# Minibinder substitutions at the LolD 2 interface

The target is the bacterial lipoprotein-releasing system ATP-binding protein LolD 2.

Target sequence: MGNIIELKNISKVHGKRVKTEVLHNVNLSIGEGDFISIVGASGSGKSTLLNIMGTLDKPTTGQVYIENKRTDKMSRRSLASLRNKEIGFIFQFHYLLPEFNTLENVLMPYRINRFFYGRKSRERAEMLLDLVGLSAVKKSKVYDLSGGQQQRVAIARALMNDTKIILADEPTGNLDSSSAENIYNVFRDINRNFNTTFVIITHDERIAEKTDRRISIKDGVVTW

Starting binder sequence: MTKRERLRKREVDKLAYALREYLKSALGATPEDDTPEWTRAYDELMEEAREKVDERVEWEMAQ

Co-folded model of the target and the binder:
């Protein structure tokens, strides 16, 4: 398998008047089916790196490749389509849509580029909710779910378009340790069963030790 | 503003924030980008969700 994500000579500068270089000449290759953690202190550039990897932010210099496609040359529309179809995002704050129920939230990635959805997409959303242990609450409103349940909804949503890549930013940072371990077991099962590539930002050493490859970032410099 | 109107505005603002953050991650676009895909998704989802907000506001007013 070739590389599914490749960062070549990535640097990122934040700020318009006071400029701060957040990433310094980062080179990183991630293979299909990899299960990787990114570890670093607050302010190290972890989230910036993941946002650039996921094409949510542009690098100041360098190139990002997703499935061998050079993303800095893609139109906004093509890039949005790439993200919707190929990349699932899990954030520490789930950004669930509070007025939609559990099932409706899971369906959102499918709906964005389509006029309607049918029985097959609903059945997939229900299967994904079952996979994360939420079949009993598929009609529940977001505000009736625990924080751990809300995060499991976000996980199912990230899987809805059967994406090859999952990028997770502190996905269990608001969960207790047993809930966090259960979520990472779900990630590993999906990685193994579907060969899905996972890149997980975490400060939790127990979780980082469960991944196959640890990438360290300190003051914008990546080591692996 | 009445209590109902304040509650509705608060809930619509929460929804709009969550939807914009979600669409940013899903489409990589912001309102400033003004792509047809973003505008269509935002308008459709906001319209559907405003109906749900009205239902929740009425429930909360009845408590």
């Amino acid at each position: 398998m070739g590389n599914i994500i490749e960062l070549k000579n990535i640097s990122k500068v934040h700020g318009k008047r006071v400029k701060t270089e957040v990433l310094h000449n980062v080179n990183l290759s991630i293979g299909e089916g990899d299960f990787i953690s990114i570890v670093g202190a607050s302010g190290s550039g972890k989230s910036t790196l993941l946002n650039i990897m996921g094409t949510l932010d542009k690098p100041t210099t360098g190139q990002v490749y997703i499935e061998n496609k050079r993303t800095d040359k893609m139109s906004r529309r093509s890039l949005a389509s790439l993200r919707n179809k190929e990349i699932g995002f899990i954030f520490q704050f789930h950004y669930l849509l509070p007025e939609f129920n559990t099932l409706e939230n899971v369906l959102m990635p499918y709906r964005i580029n389509r006029f309607f959805y049918g029985r097959k997409s609903r059945e997939r959303a229900e299967m994904l909710l079952d996979l994360v242990g939420l079949s009993a609450v598929k009609k529940s409103k977001v505000y009736d779910l625990s924080g751990g349940q809300q995060q499991r909804v976000a996980i199912a949503r990230a899987l809805m378009n059967d994406t090859k890549i999952i990028l997770a930013d502190e996905p269990t940072g608001n969960l207790d340790s047993s809930s966090a371990e259960n979520i990472y077991n779900v990630f590993r099962d999906i990685n193994r069963n579907f060969n899905t590539t996972f890149v997980i930002i975490t400060h939790d050493e127990r979780i980082a030790e469960k991944t196959d490859r640890r990438i360290s970032i300190k003051d914008g410099v990546v080591t692996w | 503003m009445t209590k109902r109107e304040r509650l509705r505005k608060r809930e619509v603002d929460k929804l709009a924030y969550a939807l914009r953050e979600y669409l940013k991650s899903a489409l990589g676009a912001t309102p400033e980008d003004d792509t047809p895909e973003w505008t269509r998704a935002y308008d459709e989802l906001m319209e559907e969700a405003r109906e749900k907000v009205d239902e929740r506001v009425e429930w909360e007013m009845a408590q």

All structures and binding outcomes described here are computed predictions, not measurements.

## Helix 1 beside target Y95 and E99

Where E21K is made in the starting binder, predicted affinity is preserved. Both the glutamate and the lysine at this helix 1 position rest against target Y95. Reversing the charge makes little difference, which suggests that the aromatic ring mainly uses the hydrocarbon stem the two side chains share. The starting binder remains the baseline, the best design so far, on which each mutant is built and against which it is judged.

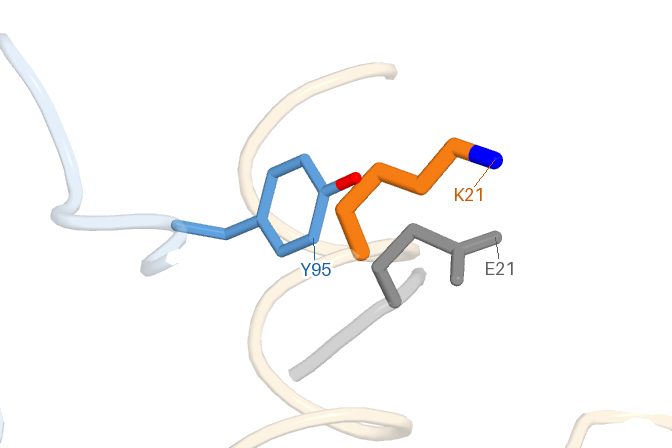
E21K beside target Y95, with the old side chain in gray, the new one in orange and the target in blue. In every panel, a dashed line is a polar contact in that particular model; only those that persist from model to model count as bonds in the text.

E11L yields a binder that is predicted to grip the target far more firmly than the baseline. The original glutamate, on helix 1, sits close to another negative charge, target E99, whereas the neutral leucine only grazes that residue. Relief of repulsion is therefore a likelier explanation than new packing. The gain comes despite the loss of a backbone hydrogen bond between binder L27 and target R83. E11L is carried forward.

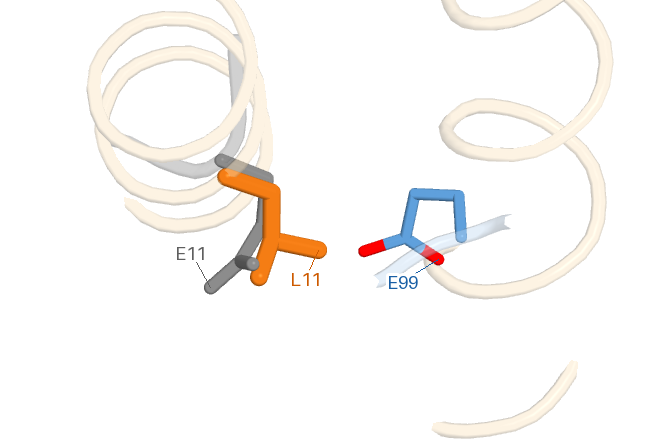
E11L shown with target E99.

## Both helices at the target loop around E99

The R56L mutant's predicted engagement with the target fades sharply. On helix 2, the arginine forms a salt bridge with target E99 and lies against target Y143. Leucine touches both, along with target P98, but cannot pair with a charge. New contacts elsewhere (binder L15 with target E99, binder W59 with target Y143, and a salt bridge from binder E55 to target K141) apparently fail to make up for the lost pairing. R56 stays.

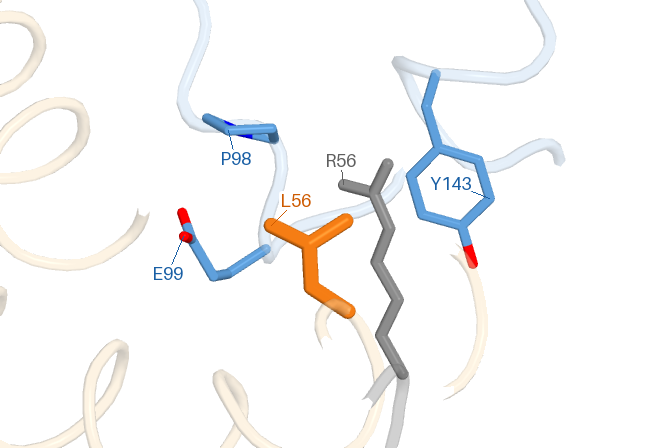
R56L among target P98, E99 and Y143.

Where L15A is made, the binder's modelled affinity climbs. The leucine on helix 1 makes only glancing contact with target L97 and P98, and so does the alanine, so the contacts do not explain the gain. Alanine's small size and strong preference for helices may help. L15A joins E11L in the baseline.

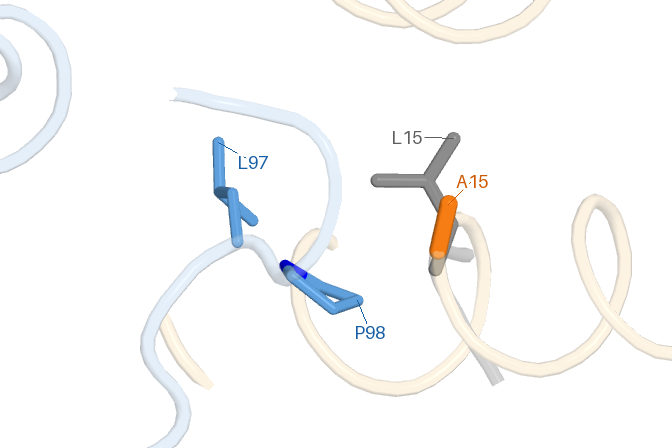
L15A next to target L97 and P98.

R56D yields a binder expected to hold the target less firmly than the baseline. The salt bridge to target E99 gives way to two neighboring negative charges. Aspartate does pair with target K141 and hydrogen bonds to target Y143, where arginine had packed. Elsewhere, binder R40 meets target F115, and binder K52 no longer sits near the like charge of target K141. Taken with R56L, this points to the pairing with E99 as the main value of R56, which is kept.

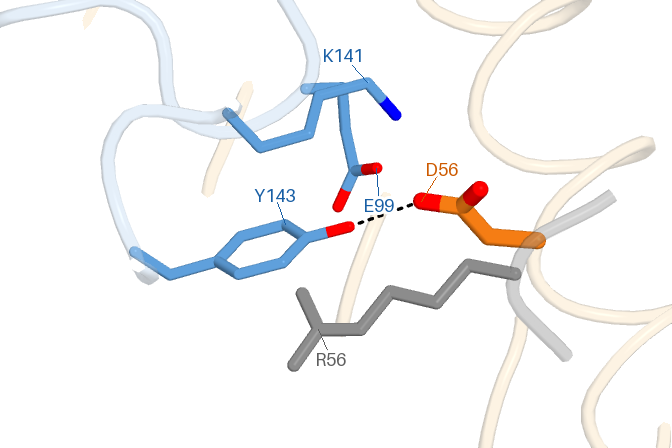
R56D with target E99, K141 and Y143.

## Helix 2 along target F100 to R114

The R40Y mutant's computed engagement with the target remains steady. The arginine donates a hydrogen bond to the backbone of target I112 but also lies near the positive target R114. Tyrosine gives up both relationships and leans on R114 instead, while the salt bridge between binder E37 and target R77 disappears. The gains and losses may roughly cancel, and the baseline is unchanged.

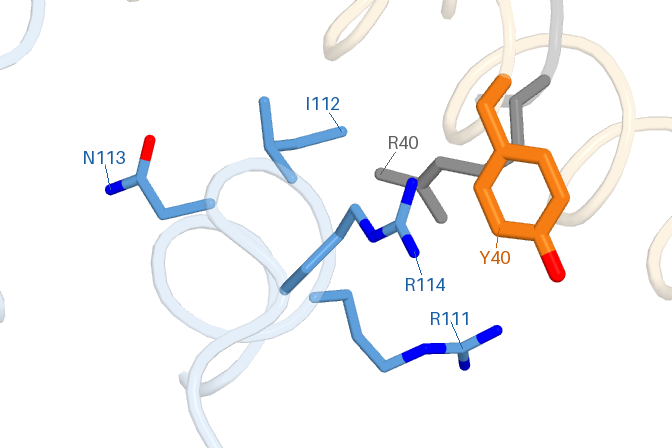
R40Y alongside target R111, I112, N113 and R114.

With E48F, predicted affinity slips. The glutamate lies against target F100 and forms a salt bridge with target R111, although it is also near the negative target E104. Phenylalanine contacts F100 and R111 without any charge pairing, and binder L45 loses touch with target M108. The salt bridge seems to be worth more here than added hydrophobic surface, even with a like charge nearby. E48 is retained.

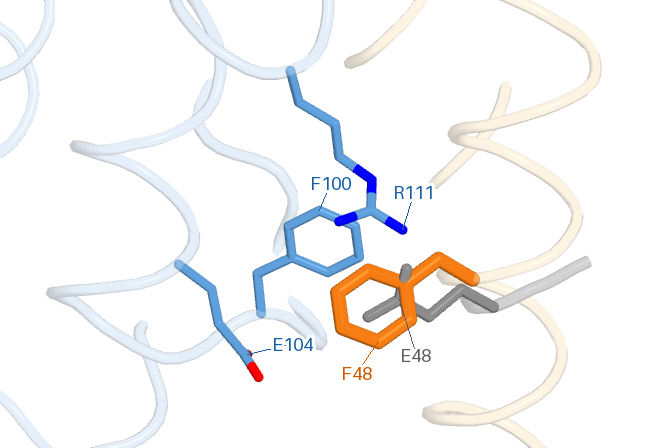
E48F with target F100, E104 and R111.

## Helix 1 across target Y95, L97, I112 and R157

Y22E yields a binder whose modelled grip is far weaker than the baseline's. The tyrosine sits against target M108 and R157. Glutamate forms a salt bridge with R157 and touches target I112, but leaves M108. Binder Y17 and A18 pick up contacts in the target's Y95 to L97 stretch, while binder S25 loses target F91 and binder D33 stops packing against target R76. A new charge pair appears to be a poor substitute for the ring's broad surface.

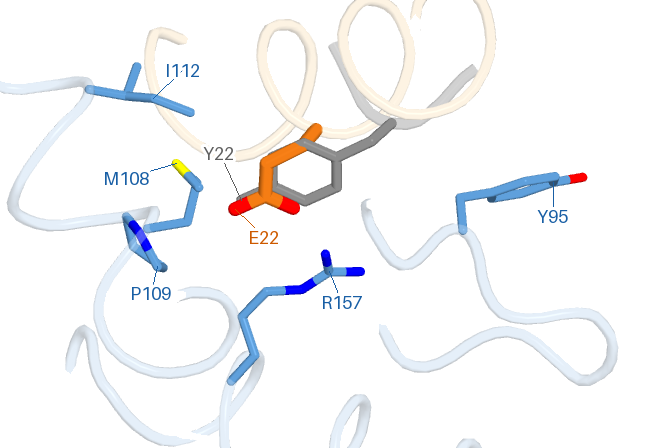
Y22E surrounded by target Y95, M108, P109, I112 and R157.

The A18F mutant's engagement with the target is predicted to hold steady. Alanine only skims target residues Y95 through P98, whereas phenylalanine settles against target F93, Y95 and P98. There is evidently room for a ring, but the contacts do not show why the extra packing brings no clear benefit. The baseline keeps A18.

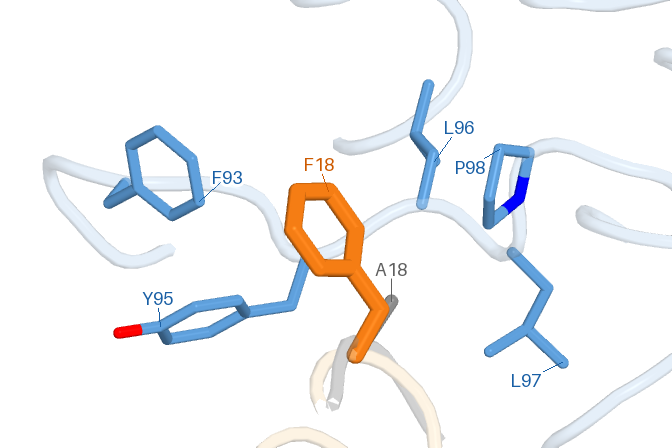
A18F beside target F93, Y95, L96, L97 and P98.

Where L23M is made, computed affinity is about the same. Leucine and methionine both lie against target I112, as suits two nonpolar side chains of similar size. Binder A18 gains contact with target Y95, while binder D33 loses its packing with target R76 and binder R40 its hydrogen bond to the target I112 backbone. Either residue seems adequate, and L23 stays.

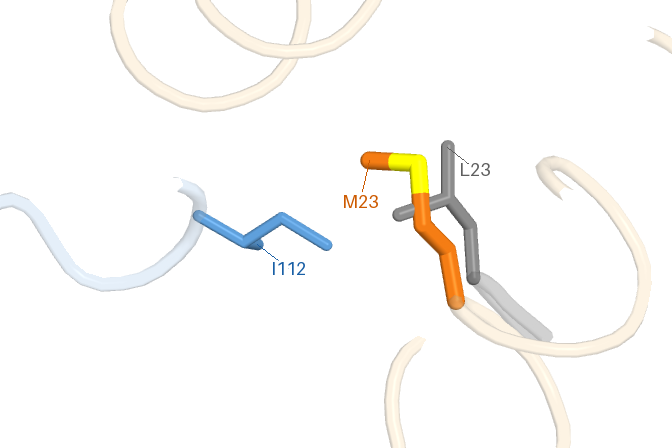
L23M next to target I112.

A18G yields a binder that is predicted to grip less firmly than the baseline. Alanine brushes target Y95, L96, L97 and P98, while glycine keeps only faint contact with Y95 and L97. The missing methyl group may matter directly, and glycine's flexibility may also destabilize helix 1. Either reading fits the tolerance for phenylalanine at this position. The substitution is dropped.

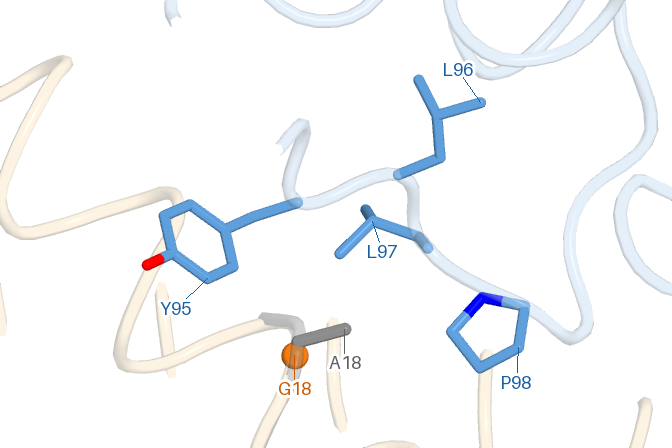
A18G with target Y95, L96, L97 and P98.

The A26V mutant's modelled engagement stays level. Alanine, near the end of helix 1, is just within reach of target N84 and I112, and the larger valine makes fuller contact with I112. Valine's lower helix preference might offset that packing, or the contact may simply add little. A26 remains in the baseline.

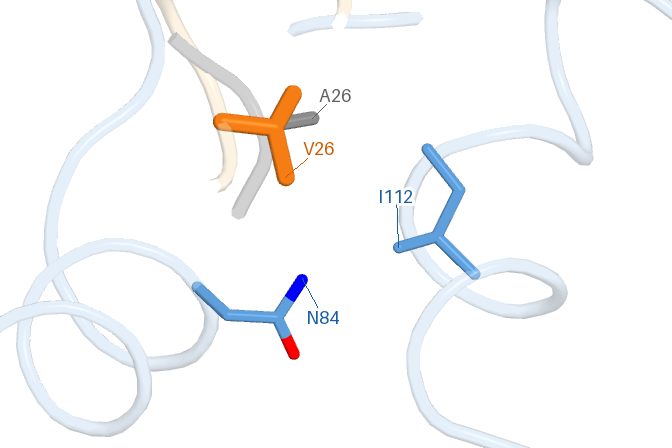
A26V near target N84 and I112.

Where Y22D is made, expected affinity falls steeply. Aspartate forms a salt bridge with target R157 but loses the tyrosine's packing against both that residue and target M108. Binder Y17 gains contact with target Y95, and binder D33 no longer rests on target R76. Both acidic replacements pair with R157 and both fare much worse, which supports the inference that this site needs a large packing surface. Y22 is kept.

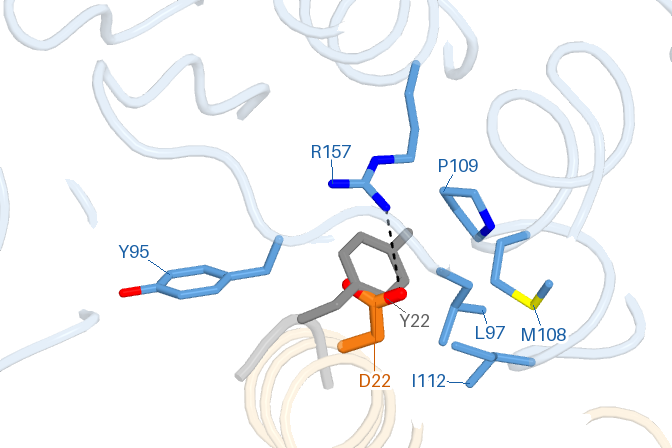
Y22D among target Y95, L97, M108, P109, I112 and R157.

L19R yields a binder with a far weaker predicted hold than the baseline. Arginine keeps the leucine's contact with target L97 and adds a salt bridge to target E99, but the binder shifts on the target. Binder L23 and L27 both come away from target I112, and binder D33 loses its packing with target R76. In the new position, binder Y17 meets target Y95, while binder Y22 meets target L97 and hydrogen bonds to the backbone of target N105. Accommodating a long, charged side chain probably disrupts the hydrophobic fit of helix 1. L19 stays.

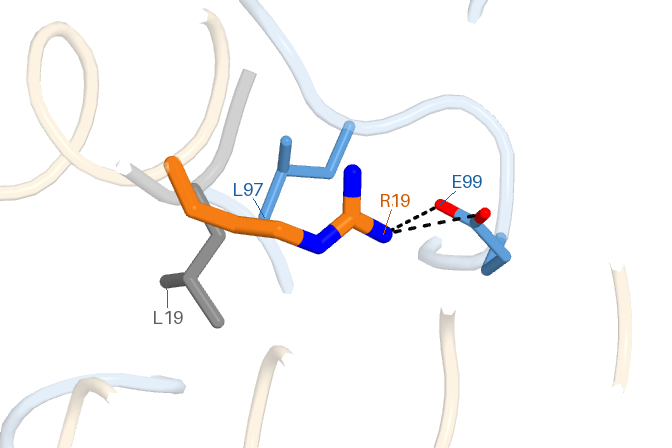
L19R with target L97 and E99.

## The binder loop near target R76, and its flanking helices

The D34P mutant's predicted engagement with the target intensifies. The aspartate, in the loop between the helices, has no consistent target contact, and proline only grazes target R76. The larger changes are in its neighbors: binder D33 trades packing against R76 for a backbone hydrogen bond, and binder T35 comes to rest on R76. Binder A18 also gains contact with target Y95, while binder E37 loses its salt bridge to target R77. Proline's restricted backbone may hold the loop in a shape that suits R76. D34P enters the baseline.

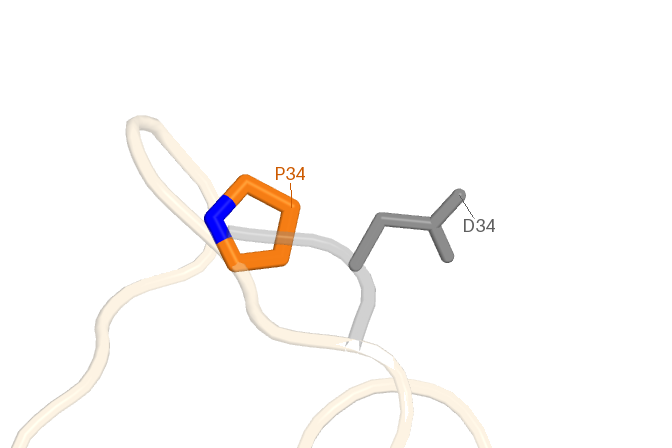
D34P in close-up, with no target residue near enough to be drawn.

Where E21M is made, modelled affinity is preserved. Methionine lies against target Y95 just as the helix 1 glutamate does, and the salt bridge from binder E37 to target R77 returns. Negative, positive and neutral side chains all fare alike here, suggesting that the contact is largely indifferent to charge. The baseline keeps E21.

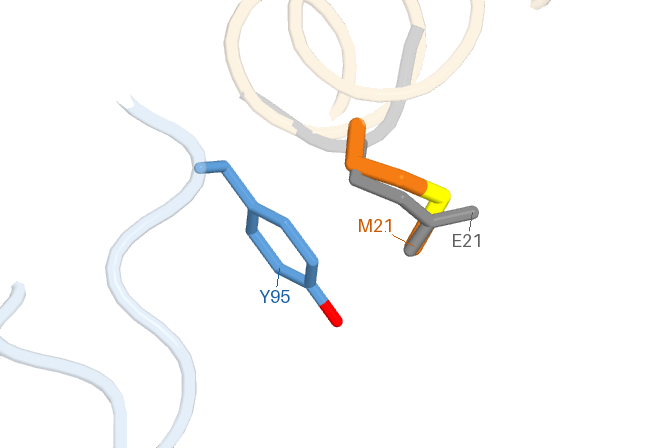
E21M beside target Y95.

T35E yields a binder computed to grip the target less firmly than the baseline. The loop threonine packs against target R76, and glutamate replaces that contact with a salt bridge. Farther away, binder A18 loses target Y95, and binder S25 loses target L56 and F89. Binder D33 already pairs with R76 in the baseline, so a second acid may add little while disturbing the seating of helix 1. T35 is retained.

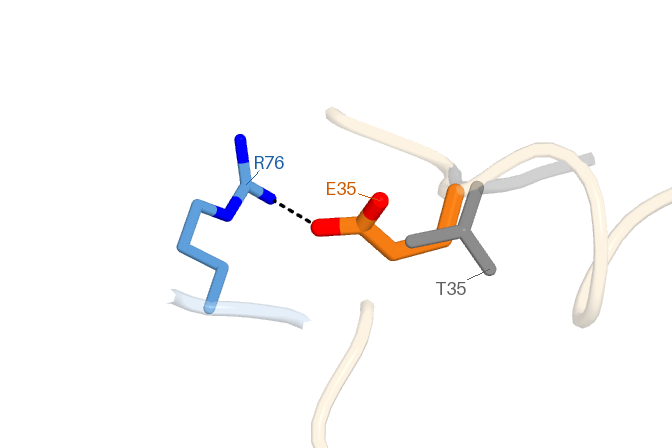
T35E next to target R76.

The R40V mutant's engagement is expected to remain steady. In this baseline, the helix 2 arginine lies against target R114 despite their shared positive charge, whereas valine hardly reaches it. Packing and repulsion go together, perhaps with little net effect. As with R40Y, the position looks permissive, and the substitution is not adopted.

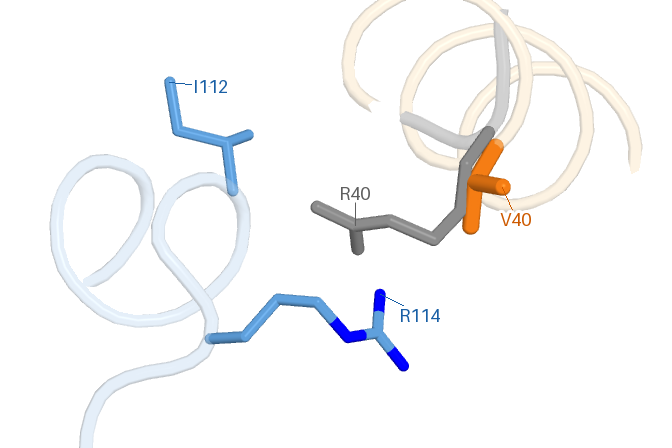
R40V near target I112 and R114.

## The whole interface

The best design overall carries E11L, L15A and D34P, and is predicted to bind far more strongly than the starting binder, with a confidently modelled interface.

Final binder sequence: MTKRERLRKRLVDKAAYALREYLKSALGATPEDPTPEWTRAYDELMEEAREKVDERVEWEMAQ

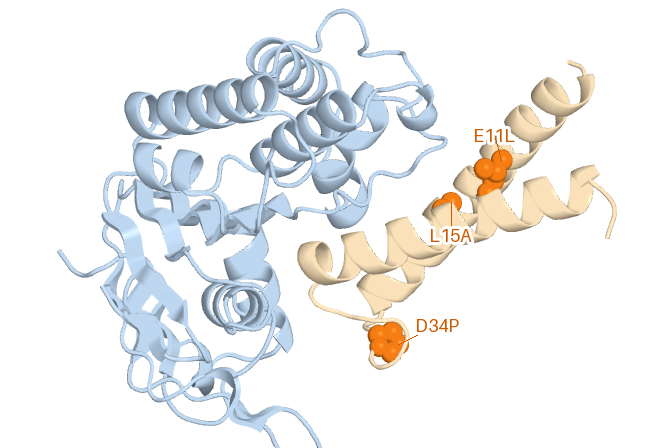
The final complex, with the target in pale blue, the binder in pale orange and the side chains that differ from the start as orange spheres.

On helix 1, the predictions favor a largely hydrophobic face. Binder Y22 supplies an aromatic ring against target M108, I112 and R157, and binder L19 a nonpolar side chain against target L97. The charged replacements tried at these positions are very costly, even though each forms a salt bridge. Binder L23 and L27 also cover target I112, and binder S25 fits against target L56, F89 and F91. Alanine is preferred to leucine at binder position 15, and position 18 accepts alanine or phenylalanine but suffers with glycine.

Around target E99, the predictions favor a neutral residue over an acid at binder position 11, and arginine at position 56. Also on helix 2, binder E48 is better left as a charged partner for target R111 than made aromatic. In the binder loop, the favored arrangement is proline at 34, with D33 and T35 meeting target R76. Binder positions 21, 23, 26 and 40 tolerate the substitutions tried without a clear gain.

For predicted binding, the changes to avoid are charge at binder positions 19 and 22, acids near target E99, loss of the R56 or E48 salt bridges, glycine at 18 and glutamate at 35.